# Changing side chains on a minibinder for a cupin protein

The starting design was a 63-residue minibinder set against the loops of its target, a cupin domain-containing protein from Betaproteobacteria.

Target sequence: MRPAVLLLGLCLSLGCAAQPEPIRPEAQPWFSPPQLPGLRAAWLLGSEKGAGPYVLRVQLEAGTRIPPHTHPDTRHSTVLRGTLYVGFGGAVDEARWVAVPAGALYVAPAGVPHWLWAKDGEVEYQETGSGPTGTLPIKPS

Starting design: MKELKTLDELKKFFREHMGYSDEAAEITFKAAKEFNLSIEADFDKESGTPTLVLVPKKRRRRR

Predicted starting complex, target first:
């Protein structure tokens, strides 16, 4: 008769726990929200609506501004390249920016209004947190 | 725009229109109160697409 039953058992011992490959940003589906020109992003892990850990890679063209907004979860944002300028509050204050250089991280606590700027050139950073997440815009005053 | 005044209204709007969880609604509602933001439903007049916007409330004078 067919020996297929024995072959299924052997497959589990060698191939089932295949070594994980690095999650490479260039292999992910990047997207550009139309309401945020100059921003593109890719989910490296998880998703916006999913529960549990997520990793979102973000790239900003030079001069890009992200207007005031909040997230329902706390985000940790590590700058990988360039300098990200961050301000806190519901309205942009051009005199109040915190520079976050490459290698540094900033935290946007859940519900806390903040705004971002690629003031000195393009910026790449990575956001992590525990989903579900999202972005809620704040109406300009 | 129409203000969503209760947590139940926000949960419903999140489920039906935004795909956000009940937990996300709870966090958003609590934070909006803390930061004196109203939570307002809006609809794109051309497409009818529902959105949600946070709106700064006028602050009472507290010193």
């Amino acid at each position: 008769m067919r020996p297929a039953v024995l072959l299924l058992g052997l497959c589990l011992s060698l191939g089932c726990a295949a070594q994980p490959e690095p999650i490479r940003p260039e292999a992910q589906p990047w997207f550009s929200p139309p309401q945020l020109p100059g921003l593109r992003a890719a989910w490296l892990l998880g998703s916006e609506k999913g529960a549990g850990p997520y990793v979102l890679r973000v790239q900003l063209e030079a001069g890009t501004r992200i207007p005031p907004h909040t997230h329902p979860d706390t985000r940790h944002s590590t700058v990988l390249r360039g300098t990200l300028y961050v301000g806190f509050g519901g309205a942009v204050d051009e005199a109040r920016w915190v520079a976050v250089p490459a290698g540094a991280l900033y935290v946007a606590p859940a519900g806390v209004p903040h705004w971002l700027w690629a003031k000195d050139g393009e910026v790449e950073y990575q956001e992590t947190g525990s989903g579900p997440t999202g972005t809620l815009p704040i109406k300009p005053s | 725009m129409k203000e969503l005044k209760t947590l139940d209204e926000l949960k419903k709007f999140f489920r039906e229109h935004m795909g956000y969880s009940d937990e996300a609604a709870e966090i958003t509602f609590k934070a909006a109160k803390e930061f004196n933001l109203s939570i307002e439903a809006d609809f794109d007049k051309e497409s009818g697409t529902p959105t949600l916007v946070l709106v700064p409330k006028k602050r009472r004078r507290r010193r």

The binder's second strand lay along the target's C-terminal stretch. There binder L54 formed backbone hydrogen bonds with target P137 and K139 while packing against T70, L136 and I138. On the binder's second helix, I27, A31 and F35 covered the target loop from A110 to P113. Binder Y20 touched target G134, and binder M18 made a backbone hydrogen bond to target K49.

All structures and binding effects described here were computed, and none was measured in a laboratory. Each mutant was made from the best design up to that point, called the working design, and compared with it.

## Y20→D/V53→M

Binder Y20, in the loop between the helices, rested on target G134, while V53, on the second strand, touched target K139. Replacing them with aspartate and methionine was predicted to diminish binding. The mutant could not be placed reliably on the target, and the starting design was kept. Trading an aromatic ring for a small charged group may have cost packing, but the methionine could also have been responsible.

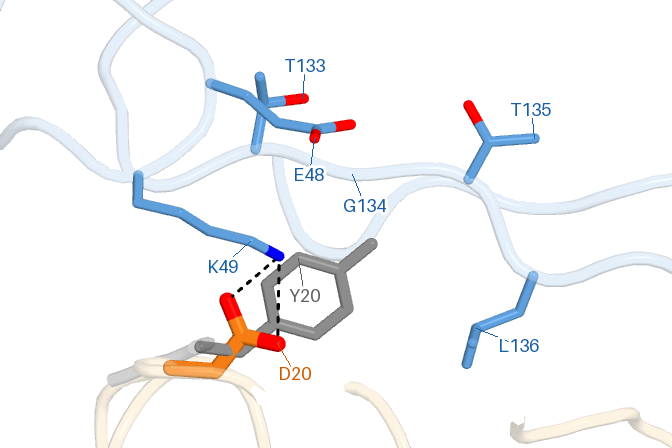
Y20→D, with the old side chain in gray, the new one in orange, and target residues, including K49, G134 and L136, in blue. The close-ups each come from a single predicted structure, whose polar contacts are dashed; the description keeps to bonds found in a majority of the models.

## A31→V/L52→M

On the binder's second helix, A31 sat against target G111, and on its second strand, L52 met target L136. With a bulkier valine at 31 and a more flexible methionine at 52, predicted binding diminished, so neither was retained. No dependable model of the complex emerged. Valine may have crowded the target's backbone, although its effect could not be separated from that of methionine.

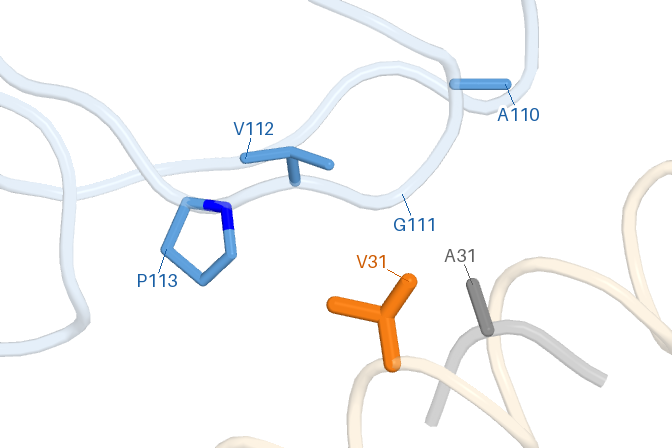
A31→V beside target A110, G111, V112 and P113.

## V55→L

Binder V55, a second-strand residue leaning on target K139, was lengthened to leucine. The change was predicted to diminish binding and was dropped. The mutant's position on the target was uncertain. Valine branches at its beta carbon and generally suits strands, so leucine may have supported the local backbone less well.

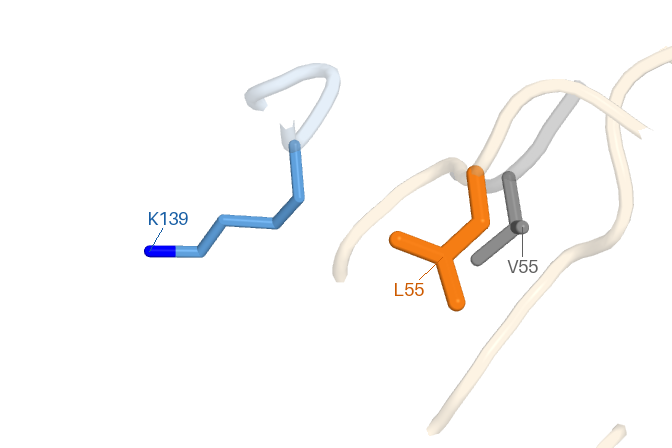
V55→L near target K139.

## D42→E

D42, on the binder's first strand, had no consistent contact with the target. Glutamate, which carries the same charge one carbon farther out, was predicted to boost binding. E42 formed a salt bridge with target K139, while binder L52 lost its packing against target L136. The extra reach plausibly brought the acid within range of the lysine. E42 entered the working design.

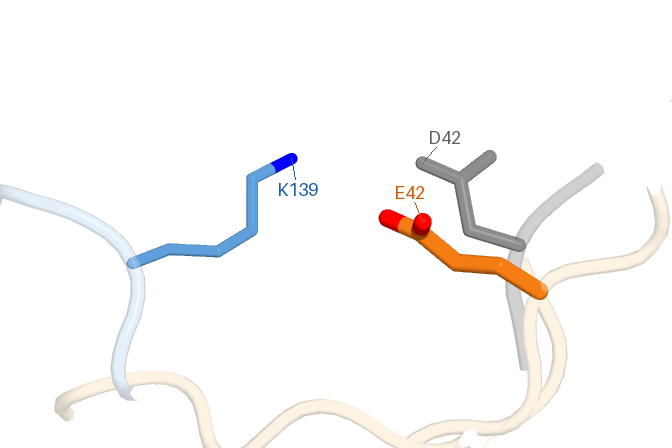
D42→E near target K139.

## L54→I

Binder L54 packed against target T70, L136 and I138, and its backbone paired with P137 and K139. Swapping it for its isomer isoleucine was predicted to diminish binding sharply, and leucine stayed. No trustworthy bound arrangement was found. Since the two side chains are equal in size and similarly hydrophobic, shape probably mattered: a branch nearer the backbone may not fit where the chains run so close.

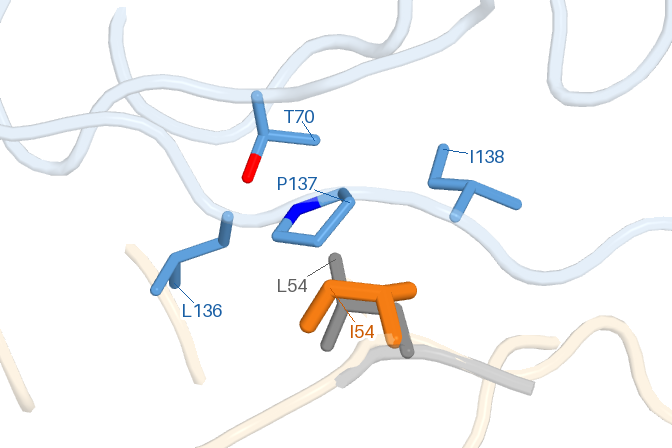
L54→I among target T70, L136, P137 and I138.

## F35→V/L52→D

F35, on the binder's second helix, covered target V112 and P113, whereas binder L52 now only grazed target L136 and P137. Introducing valine and aspartate, respectively, greatly diminished predicted binding, and the pair was discarded. The complex could not be modelled with confidence. Losing the broad ring, placing a charge beside nonpolar target residues, or both could account for the result.

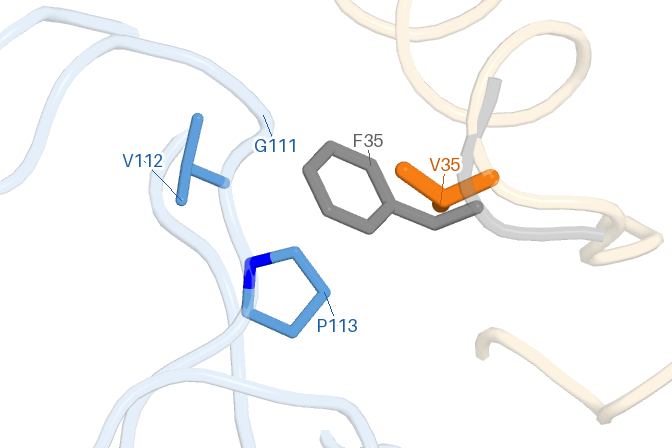
F35→V beside target G111, V112 and P113.

## I27→K

Binder I27, which lay against target A110 from the second helix, became lysine. A large boost in binding was predicted, and K27 was carried forward.

The lysine still packed on A110 and showed no salt bridge. Elsewhere, binder F14 gained contact with target L136, and binder A24 with target P72. Binder M18 lost its hydrogen bond to target K49, and binder L54 no longer packed on L136. Lysine can pack with its hydrocarbon stem while leaving its charge in water, which may suit a partly exposed site. The scattered differences suggest that the binder also settled into a somewhat different position.

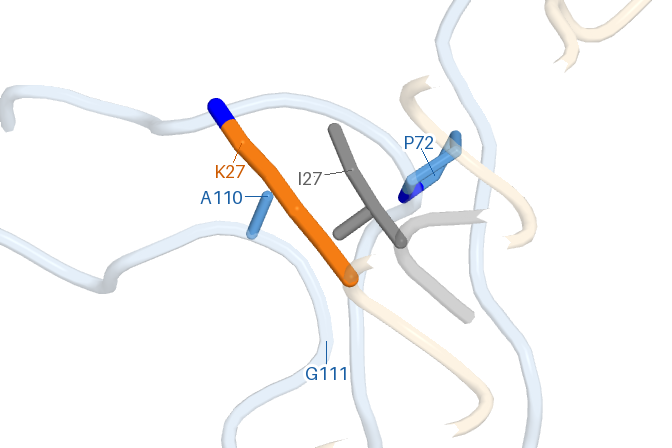
I27→K with target P72, A110 and G111.

## E42→Y

Tyrosine replaced binder E42, the first-strand partner in the salt bridge with target K139. Predicted binding was essentially unchanged, and the working design kept glutamate. Y42 made no lasting contact with the target, which suggests that the salt bridge was dispensable in this version of the binder.

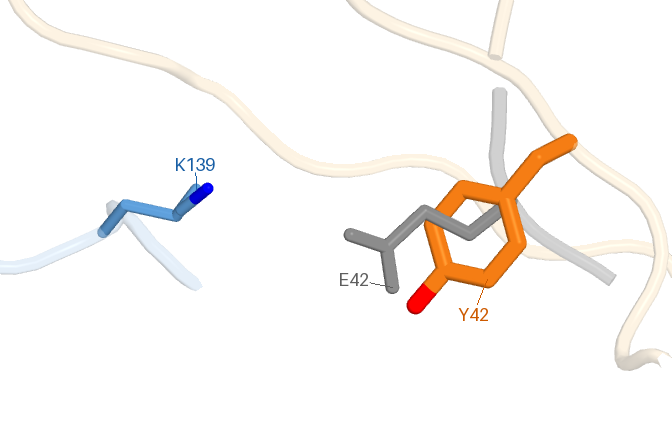
E42→Y near target K139.

## A24→S

A24, on the binder's second helix, touched target P72, and changing it to serine added a hydroxyl. Binding was expected to stay about level, so alanine remained. S24 kept the packing and formed a hydrogen bond to the backbone of P72. That bond may only have repaid the cost of taking the polar groups out of water.

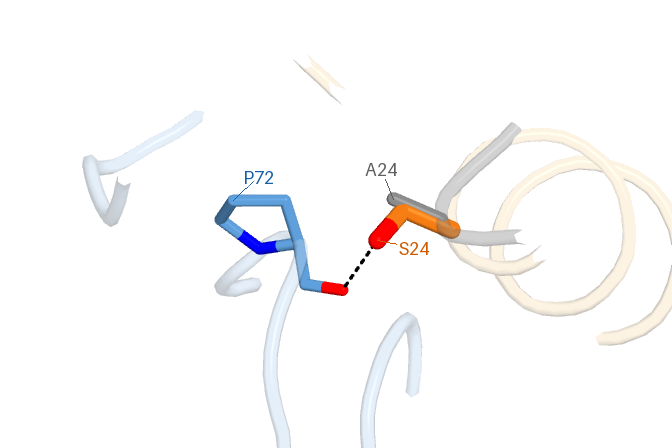
A24→S beside target P72.

## L37→S

In the working design, L37 on the first strand packed against target I138. Shortening it to serine was predicted to diminish binding severely, and the change was rejected. The mutant had no reliable placement on the target. A small polar side chain probably could not cover the hydrophobic isoleucine, and it may also have loosened the binder's own fold.

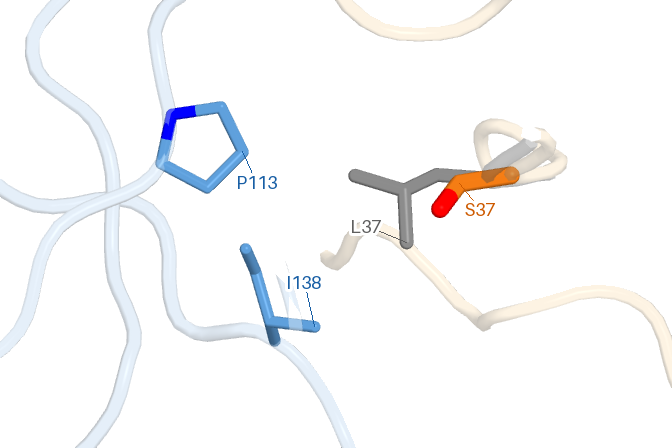
L37→S with target P113 and I138.

## F35→Y/L52→V

Binder F35 by now touched target G89 as well as V112 and P113, while binder L52 only brushed target L136 and P137. Together, tyrosine at 35 and valine at 52 were predicted to boost binding, and both joined the working design.

Y35 kept the contacts of the old ring, and V52 packed against L136. Tyrosine preserves a flat aromatic face, and valine may have steadied the strand while fitting L136 more closely. Neither change was tried alone, so the gain could be assigned only to the pair.

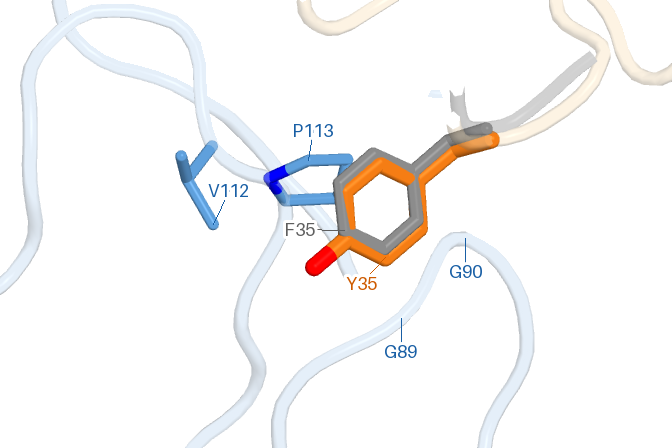
F35→Y among target G89, G90, V112 and P113.

## Y20→F

At this stage, the binder's loop residue Y20 lay against target P72, P132 and T133 and hydrogen-bonded to the backbone of T133. Removing its hydroxyl to give phenylalanine made no appreciable difference to predicted binding, and tyrosine was kept. F20 retained the packing without the hydrogen bond, suggesting that the ring supplied most of this position's value.

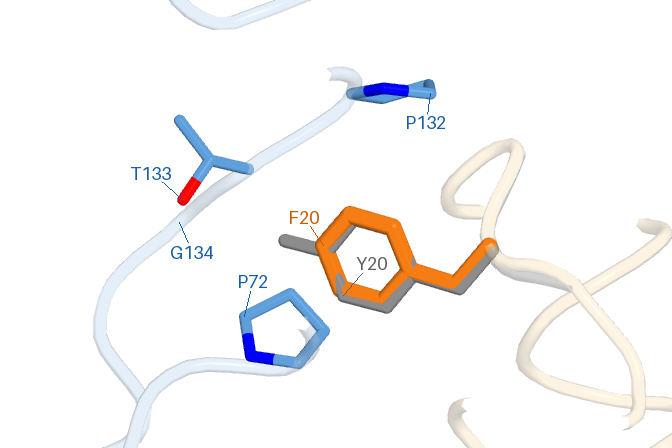
Y20→F with target P72, P132, T133 and G134.

## Y20→L

Leucine put a branched aliphatic group in place of the binder's Y20 ring, which spanned target P72, P132 and T133. Computed binding diminished, leaving the working design as it was. L20 reached the prolines but not T133, and binder A31 lost a contact it had acquired with target V112. Hydrophobicity alone seemed insufficient, perhaps because prolines pack especially well against aromatic faces.

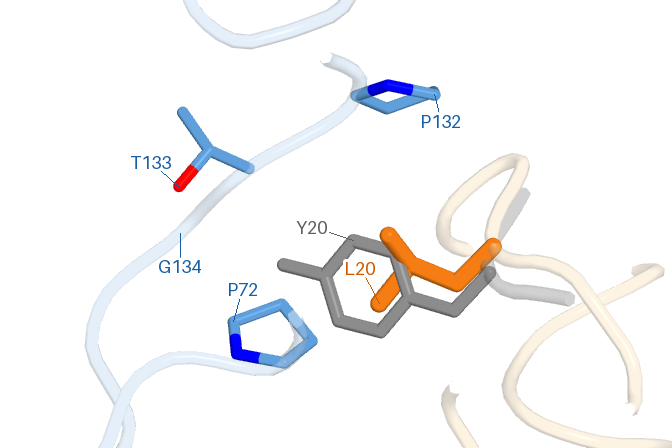
Y20→L beside target P72, P132, T133 and G134.

## F14→H

From the binder's first helix, F14 packed against target L136. Histidine at this position was predicted to diminish binding greatly and was not adopted. H14 had no persistent target contact, and although the salt bridge from binder E42 to target K139, which had lapsed in the working design, reappeared, it did not compensate. The smaller, more polar ring was probably a poor partner for leucine.

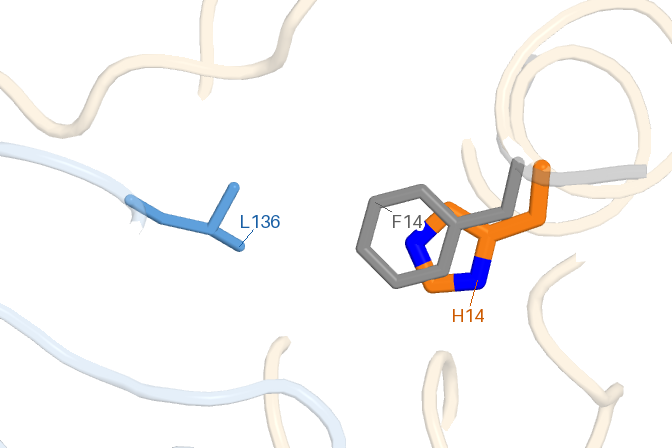
F14→H near target L136.

## Y20→H

Histidine was next placed at binder position 20, where tyrosine touched target P72, P132 and T133 and bonded to the T133 backbone. The prediction was diminished binding, so tyrosine stayed. H20 packed against the same residues but lacked the hydrogen bond, and binder A31 parted from target V112. Because phenylalanine had managed without that bond, histidine's smaller size and greater polarity were the likelier causes.

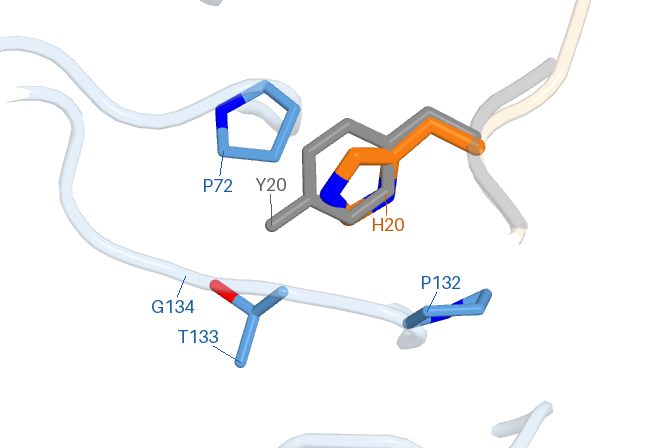
Y20→H among target P72, P132, T133 and G134.

## V53→F

Binder V53, touching target K139 from the second strand, was enlarged to phenylalanine. This was predicted to diminish binding, and the mutant was set aside. F53 reached target P137 as well as K139, and binder P56 gained contact with target S141, while binder A31 lost target V112. The added contacts did not explain the outcome, but compact, beta-branched valine may have held the strand in a more suitable shape.

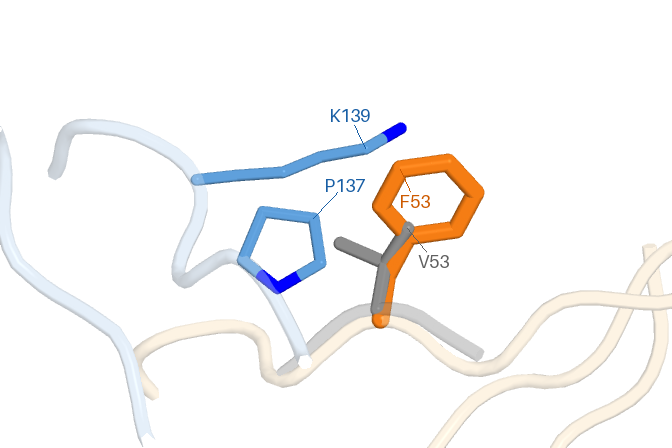
V53→F beside target P137 and K139.

## Y20→M

Flexible methionine replaced binder Y20 on the patch formed by target P72, P132 and T133. Predicted binding diminished steeply, and tyrosine was again retained. M20 touched the same patch without the hydrogen bond. Binder A31 and Y35 both lost contact with target V112, although binder L54 regained target L136. A rigid six-membered ring may help seat the neighbouring helix, though the contacts only partly explained why methionine fared so poorly.

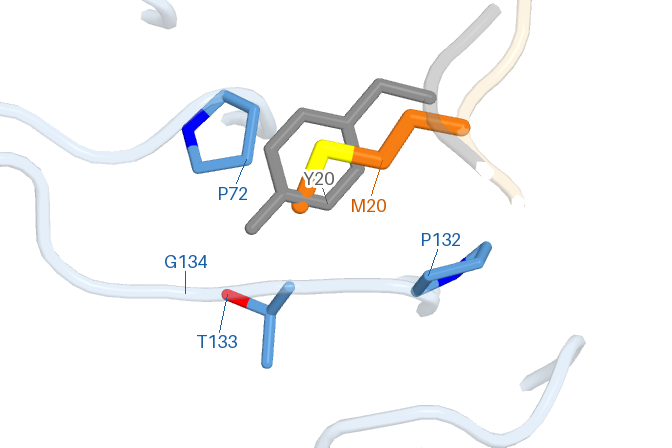
Y20→M with target P72, P132, T133 and G134.

## V53→W

Tryptophan, the largest side chain, took the place of binder V53 next to target K139. It was predicted to diminish binding, so valine remained. W53 packed on target P137 and K139, while binder M1 gained contact with K139 and binder T51 with P137. As with phenylalanine, wider contact brought no benefit, consistent with a preference for a small, strand-favoring residue here.

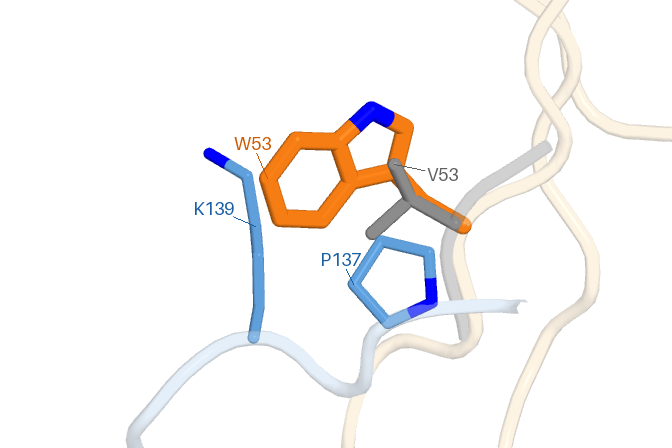
V53→W beside target P137 and K139.

## The final design

The best design overall carried I27→K/F35→Y/D42→E/L52→V. Together these changes were predicted to boost binding greatly over the starting design, and the interface was modelled with confidence.

Final sequence: MKELKTLDELKKFFREHMGYSDEAAEKTFKAAKEYNLSIEAEFDKESGTPTVVLVPKKRRRRR

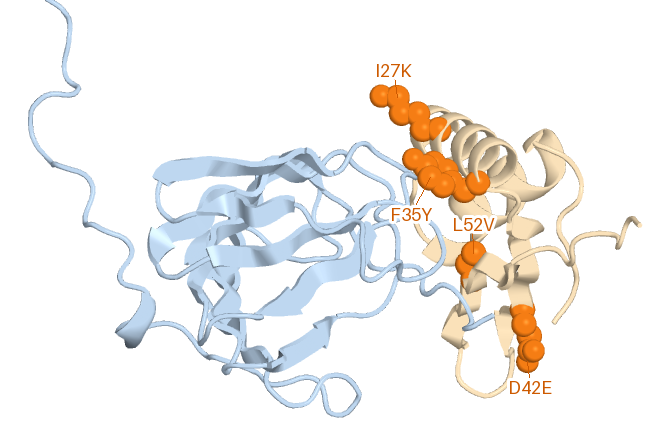
The whole final complex, with the target in pale blue, the binder in pale orange, and side chains that differ from the start as orange spheres.

## What this target wants from a binder

The predictions favored a binder strand paired with the target backbone at P137 and K139 and surrounded by well-fitted hydrophobic side chains. Binder position 54 called for leucine against target T70 and I138, with valines preferred at 53 and 55 beside target K139. Binder F14 and V52 covered target L136, and binder L37 covered target I138. Glutamate at binder position 42 helped when introduced, but it later appeared replaceable, and its salt bridge was absent from the final interface.

Away from the strand, the models favored tyrosine or phenylalanine at binder position 20, against target P72, P132 and T133. On the second helix, they supported alanine or serine at 24, lysine at 27 over target A110, and an aromatic ring at 35 against target G89, V112 and P113, with alanine retained at 31. The evidence for binder positions 31, 35 and 52 came only from paired changes.

The predictions argued against polar replacements at binder positions 14 and 37, isoleucine at 54, leucine at 55, bulky rings at 53, and histidine or aliphatic side chains at 20. They favored side chains whose shape and polarity matched the target's loops, and an extra hydrogen bond or a wider contact did not by itself improve predicted binding.